Client: I have a nanobody design against a bacterial thioredoxin. How does it sit on the target?

Target sequence: MSFITTYCSHCFTRNRLPVTHIDTSAKCGRCKALLFSQTPCLGKADNFDTLINSDIPVVVDFWASWCGPCQQFAPVFHEVAHELEPRMRFVKVDTEQQSTIAARYAIRSIPTLMVFKQGKLVNQINGSLPKSMFKQWLEQFMDV

Starting nanobody: EVQLVESGGGLVQAGGSLRLSCVASGITISGNYLAWYRQPPGNERDWVATIYGGSTYYADSVKGRFTVSRDNAKNTLYLQMNSLEPEDTATYYCWDLDNRIWGQGTLVTVSS

Backbone model:
């Protein structure tokens, strides 16, 4: 039986579960909340490594409040999170509040979208995408 | 239990003003990242304004005409809309990033 490890949307505790139990009803073993909230998690210095160190692919939206294009994209990112989780995990990082994370990944323009698997950066886009193209781009990283 | 409820929409003539309210319940909005979006009929949802950390930010199309503000005592987000144009016609939504919730929307119609 294949297992995967990923974070809990509520308490961020790492959970190990069979691939056959990855659905929207799964519960966290520690806090008993839904493991997958189908909403983006806020990436911060104290949880970011846990969030990206997931066997389920993680897309990160690097943004800032002053960035008009970031603001325009935010609802698309949230809508797609609701539609695709748990096949992807969704994280937002406020680059103004998380300067150490932004520096580590050399974020020089926003929005920037990065996809991680098991803590490794596997792809990125500098900019944003319309909803349908964003979903198409993400499909190449998802398991069926 | 947790909700954002918009109000204050309606029909107004071009050049007029409206104030929209977004009342939060089940959560405290003080300090939160709060924003207004609007969806014109048959179109995508567009960003309008954001308030966060004592700072405000506006889409270019509304700068100088719209003002976003927050009253923490009333747990309410406001959008003051002045010098309204027909292009401002839309359903207006409030959004709380920290709690990841949308309001239900309030319709604003600006007639020429």
């Amino acid at each position: 039986m294949s297992f995967i490890t990923t974070y809990c949307s509520h308490c961020f505790t790492r959970n190990r579960l069979p691939v056959t139990h990855i659905d929207t009803s799964a519960k966290c073993g520690r806090c008993k909340a839904l493991l997958f909230s189908q909403t983006p998690c806020l990436g911060k210095a104290d949880n970011f490594d846990t969030l990206i160190n997931s066997d389920i692919p993680v897309v990160v939206d690097f943004w800032a409040s002053w960035c008009g294009p970031c603001q325009q994209f935010a609802p698309v990112f949230h809508e797609v999170a609701h539609e695709l989780e748990p096949r992807m995990r969704f994280v937002k990082v406020d680059t103004e509040q998380q300067s150490t994370i932004a520096a580590r990944y050399a974020i020089r323009s926003i929005p920037t979208l990065m996809v991680f698997k098991q803590g490794k950066l596997v792809n990125q886009i500098n900019g944003s995408l319309p909803k349908s193209m964003f979903k198409q781009w993400l499909e190449q990283f998802m398991d069926v | 239990e947790v909700q954002l409820v918009e109000s204050g929409g309606g029909l107004v003539q071009a050049g007029g003003s409206l104030r929209l309210s977004c009342v939060a319940s089940g959560i405290t909005i003080s300090g939160n990242y709060l924003a207004w979006y609007r969806q014109p009929p048959g179109n995508e949802r567009d960003w309008v304004a954001t308030i966060y950390g004592g700072s405000t930010y506006y889409a270019d199309s509304v700068k100088g005409r719209f003002t976003v503000s927050r009253d923490n005592a009333k747990n309410t987000l406001y959008l003051q809309m002045n010098s309204l144009e027909p292009e401002d016609t839309a359903t207006y939504y409030c959004w709380d990033l920290d709690n990841r919730i949308w309001g239900q929307g309030t319709l604003v119609t600006v007639s020429s």

Consultant: The structures and binding effects I describe are computed, not measured, and may be mistaken. Numbering is sequential along each chain, with no antibody scheme.

The nanobody's framework lies against a helical stretch of the target. Its Y37, R45, D46 and W47 form hydrogen bonds with target Q71 or Q72, while Y37 and W102 rest on target P75. CDR1 and CDR2 reach target W63, S65, W66, Q71 and Q97. CDR3 meets target T39, P40, W63, A74, H78 and K92. This design is our first incumbent, the one a variant has to beat.

Client: Binder Y52, in CDR2, lies against target Q97 and hydrogen-bonds to it. Could you check whether Y52->L gives the target a stronger partner than the incumbent?

Consultant: No, a weaker one is predicted. The variant has no reliable placement, so I can't describe its contacts. Leucine lacks both the ring and the hydroxyl, which probably leaves it poorly matched to a polar loop residue.

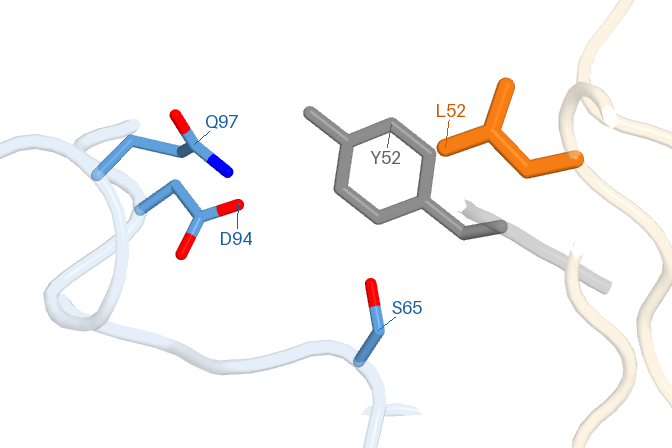
Y52->L near target S65, D94 and Q97, with the old side chain gray, the new one orange and target residues blue. Here and below, any dashes link polar atoms that lie close in one sampled model; the discussion ignores those that don't recur across predictions.

Client: In CDR3, binder R100 packs against target T39 and P40, hydrogen-bonding to T39 and the P40 backbone. Characterise the effect of R100->Q together with Y52->V, at the tyrosine touching target Q97.

Consultant: Unfavourable: predicted binding suffers, and the binding geometry is uncertain. Both replacements are shorter and may fall short of the old partners, but I can't divide the blame between them.

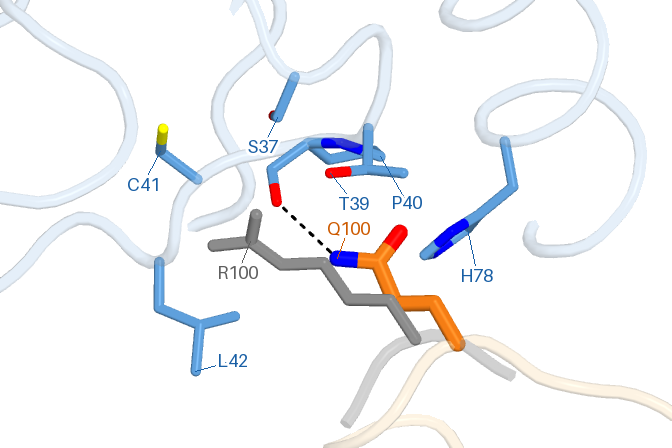
R100->Q beside target T39, P40 and neighbouring residues.

Client: Binder T50, in CDR2, hydrogen-bonds to target Q71. Is the T50->P variant predicted to be the better binder?

Consultant: No, predicted far worse, with no dependable docking arrangement. Proline has neither a hydroxyl nor a backbone NH, so it likely gives up the bond to Q71 and may also distort the nanobody's local fold.

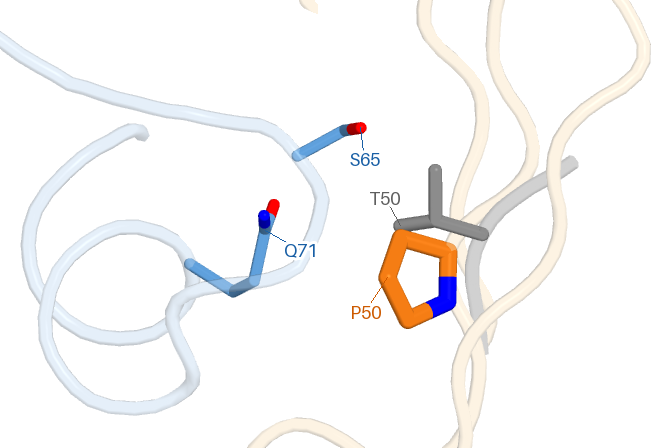
T50->P with target S65 and Q71.

Client: Binder Y33, in CDR1, rests on target W63 and S65 and hydrogen-bonds to Q71. Binder Y57, in CDR2, rests on target S65 and W66. Does Y33->F with Y57->W improve complementarity?

Consultant: No, modelled binding worsens, and the new contacts can't be trusted. Phenylalanine lacks the hydroxyl that presumably bonds to Q71, while tryptophan needs more room. Either could be responsible.

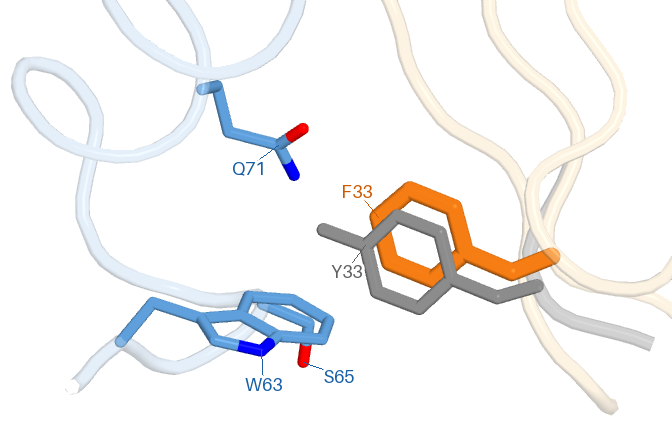
Y33->F with target W63, S65 and Q71.

Client: Binder L97, in CDR3, packs against target W63 and K92. True or false: with L97->N, the nanobody no longer binds as well as the incumbent.

Consultant: True, it is expected to bind far less well, and it finds no convincing position on the target. A polar amide may be a poor substitute against the tryptophan ring and the lysine's hydrocarbon stem, at least with the loop sitting this way.

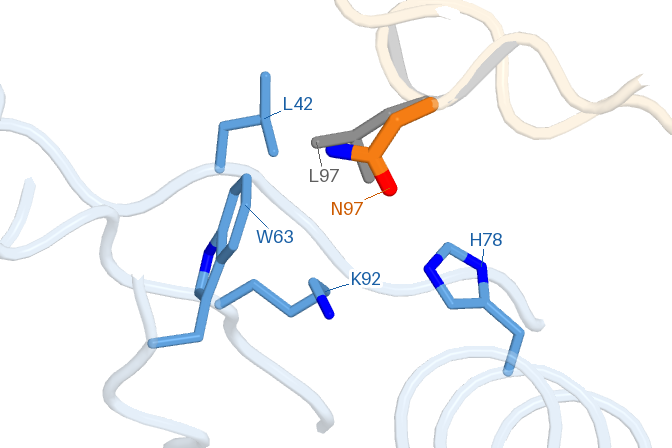
L97->N, with the variant laid onto the earlier design's pose, near target L42, W63, H78 and K92.

Client: Back to binder R100 and its bonds to target T39 and P40. Tell me if R100->K compromises binding.

Consultant: Yes, severely, according to the prediction, which leaves the placement unresolved. Lysine keeps the positive charge, so charge alone seems insufficient. In this arrangement, arginine's reach and its broad, hydrogen-bonding tip may be what count.

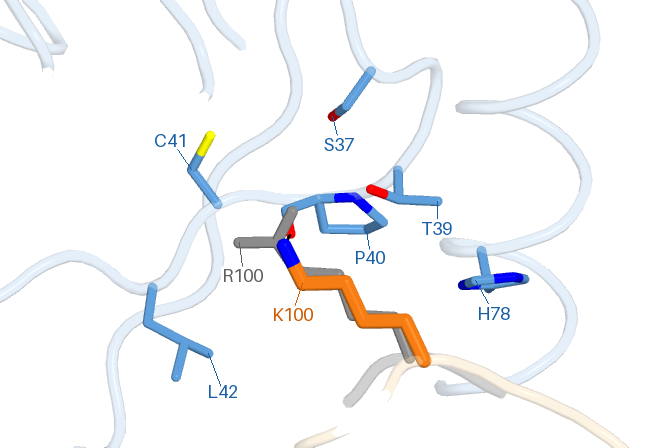
R100->K beside target T39, P40 and neighbouring residues.

Client: Take binder Y33, on target W63, S65 and Q71, and binder Y57, on target S65 and W66. Would Y33->L with Y57->F make a stronger partner?

Consultant: No, a much weaker one in the model, with no trustworthy view of the interface. Both hydroxyls go, along with the ring at position 33. Losing the fit to W63 and Q71 is a plausible cause, though the pair doesn't isolate it.

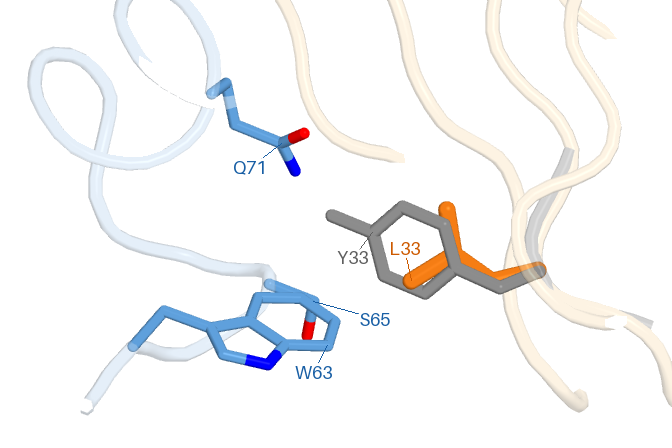
Y33->L, with the variant laid onto the earlier design's pose, near target W63, S65 and Q71.

Client: Characterise Y33->R alone, replacing that same tyrosine between target W63, S65 and Q71.

Consultant: Very unfavourable: computed binding drops sharply, and where the nanobody sits is unclear. Arginine can donate hydrogen bonds, but it is flexible and charged. Taken with the phenylalanine and leucine designs, this suggests the site prefers a ring and a hydroxyl together.

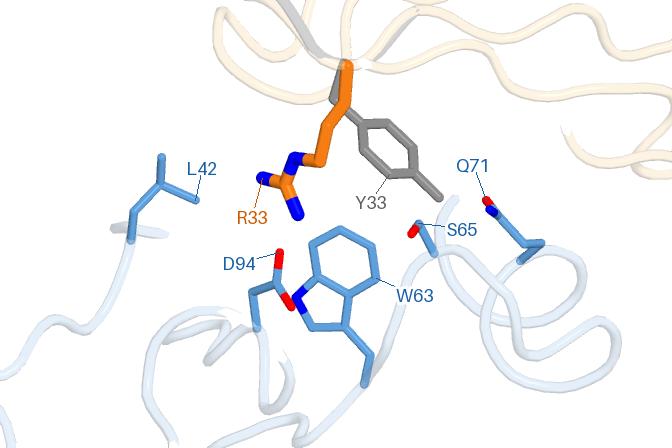
Y33->R, with the variant laid onto the earlier design's pose, near target W63, S65, Q71 and D94.

Client: Binder N32, in CDR1, has no consistent target contact, while binder L97 lies on target W63 and K92. Is N32->D with L97->I predicted to be the better binder?

Consultant: Yes, predicted better, so it becomes the incumbent with both mutations. D32 also makes no lasting contact. I97 now lies against target H78 and hydrogen-bonds to it through its backbone. Binder T50 gains packing on target Q71, binder Y52 settles against target W63 and S65, and binder R100 stops packing on target T39. The interface seems to have shifted, perhaps because isoleucine's branching reshapes CDR3, but neither mutation can take sole credit.

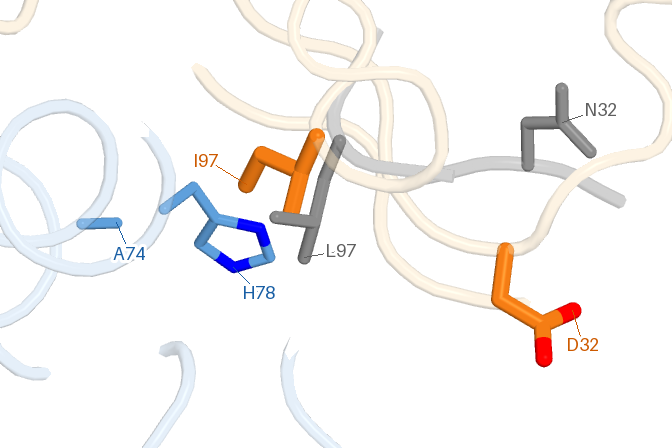
L97->I and N32->D, with the old binder laid onto the new pose and target A74 and H78 drawn.

Client: In this incumbent, binder R100 lies against target H78 and H82 and hydrogen-bonds to H82. Does R100->G improve complementarity?

Consultant: Yes, predicted binding improves greatly, and this is the new incumbent. G100 makes no persistent target contact. Binder D46 picks up a hydrogen bond to target Q72, while I97 loses its backbone bond to target H78. Those contacts hardly explain so large a gain. Arginine may have been useful while it reached T39 and P40, then become an obstacle in the shifted arrangement, where glycine lets the loop relax.

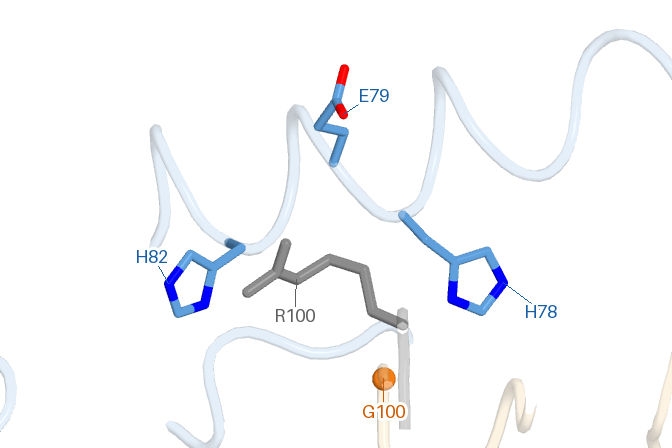
R100->G near target H78, E79 and H82.

Client: Binder Y57 now hydrogen-bonds to target S65 and packs on S65 and W66. True or false: with Y57->N, the nanobody no longer binds as well.

Consultant: False; it is expected to bind about as well, and the incumbent stays. N57 keeps the same bond and packing partners, although binder T50 loses packing on target Q71 and binder Y52 on target S65. A small polar side chain apparently serves this loop about as well as a ring.

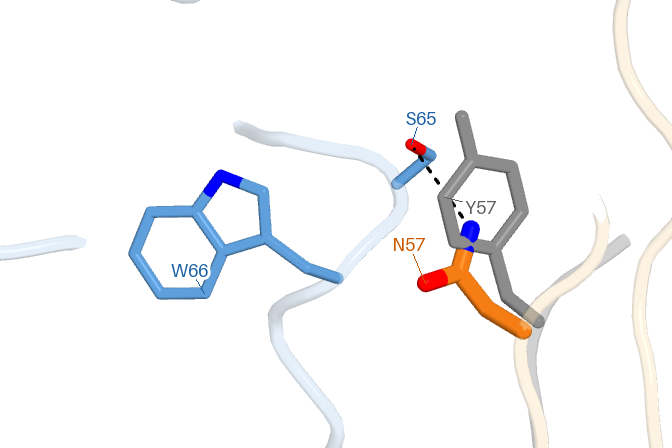
Y57->N with target S65 and W66.

Client: Binder I97 now only grazes target H78. Tell me if I97->G compromises binding.

Consultant: It doesn't; the prediction is stronger binding, and G97 is carried forward in a new incumbent. The backbone hydrogen bond to target H78 returns, while the bond from binder D46 to target Q72 disappears. The side chain was contributing little contact, and removing it probably lets the backbone approach the histidine more comfortably.

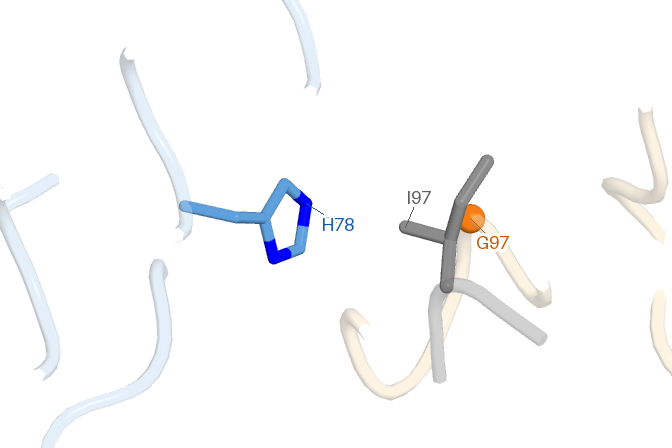
I97->G with target H78.

Client: Binder Y52 now packs against target W63, S65 and D94 and hydrogen-bonds to D94. Binder Y57 still bonds to target S65 and rests on S65 and W66. Could you check whether Y52->T with Y57->F gives a stronger partner?

Consultant: No, the model favors the incumbent. T52 merely brushes target S65, losing W63 and D94. F57 keeps its packing but loses the hydrogen bond. Threonine looks too short to replace tyrosine, consistent with the leucine and valine designs, though the missing hydroxyl at 57 may contribute too.

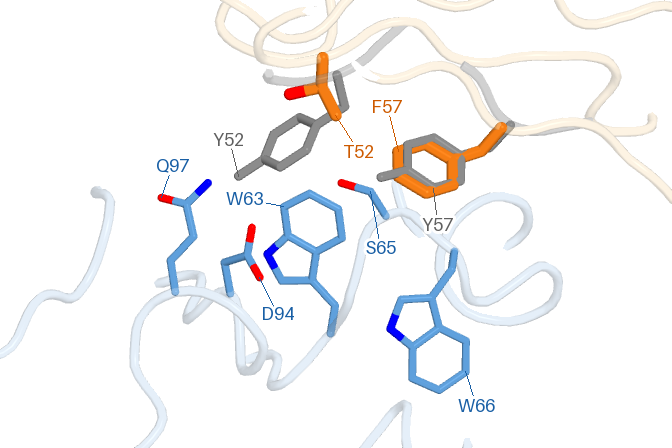
Y57->F and Y52->T among target W63, S65, W66, D94 and Q97.

Client: Binder N99, in CDR3, makes only glancing contact with target T39 and H78. Characterise the effect of N99->Y.

Consultant: Neutral: predicted binding is essentially unaltered, so we keep N99. Tyrosine skims the same residues just as lightly. The position probably lies too far toward the edge for a larger ring to add anything.

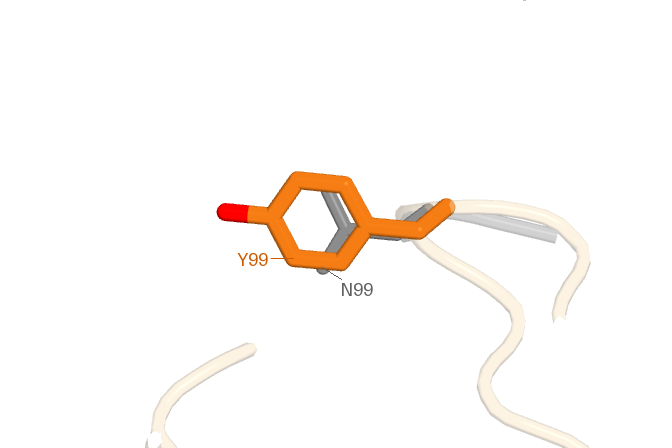
N99->Y, with no target residue close enough to be drawn.

Client: Binder G97 hydrogen-bonds to target H78 through its backbone. Is the G97->S variant predicted to be the better binder?

Consultant: No, predicted worse, and glycine stays. S97 retains the backbone bond, so the contacts don't account for the loss. Since glycine also outdoes isoleucine, the loop may now prefer a backbone shape that any side chain makes less comfortable.

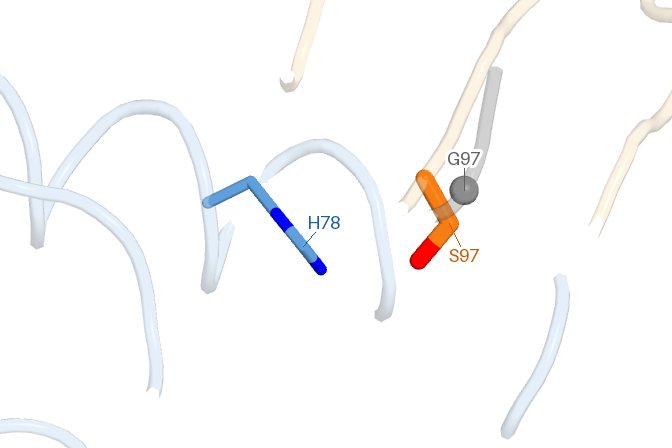
G97->S with target H78.

Client: Which design comes out best overall?

Consultant: The one carrying N32->D, L97->G by way of isoleucine, and R100->G. It is predicted to bind far better than the start, with a confidently modelled interface.

Final nanobody: EVQLVESGGGLVQAGGSLRLSCVASGITISGDYLAWYRQPPGNERDWVATIYGGSTYYADSVKGRFTVSRDNAKNTLYLQMNSLEPEDTATYYCWDGDNGIWGQGTLVTVSS

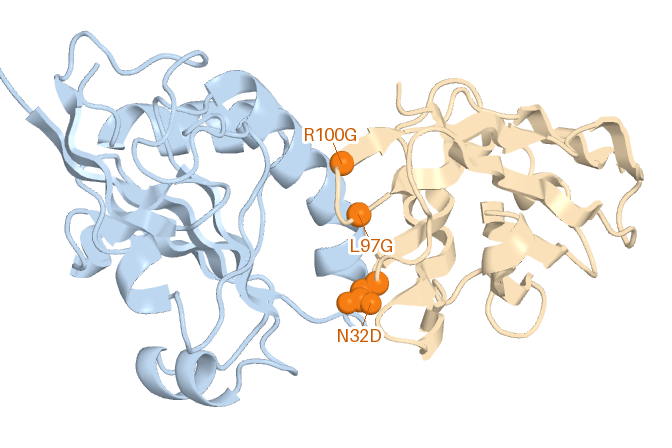
The whole final complex, with the target pale blue, the binder pale orange and the side chains that differ from the start as orange spheres.

Client: So what does this target want from a binder?

Consultant: The predictions favor hydrogen-bonding partners around target Q71: binder Y33, which also covers target W63, and binder T50. They favor tyrosine at binder 52, spanning target W63 and S65 to reach D94. Binder 57 accepts tyrosine or asparagine, each bonding to target S65 and resting on W66.

Binder Y37, R45, W47, W95 and W102 hold the target's helical surface from G68 to H78, through aromatic packing and hydrogen bonds involving backbone atoms. They were never varied, so their importance is inferred from contacts alone.

In the final arrangement, CDR3 does best with glycine at 97 and 100, with the backbone at 97 meeting target H78. Tyrosine at 99 adds nothing, and the contribution of D32 is unresolved. The predictions argue against proline at 50, replacing the tyrosines at 33 and 52, asparagine or serine at 97, and treating lysine as a stand-in for arginine at 100.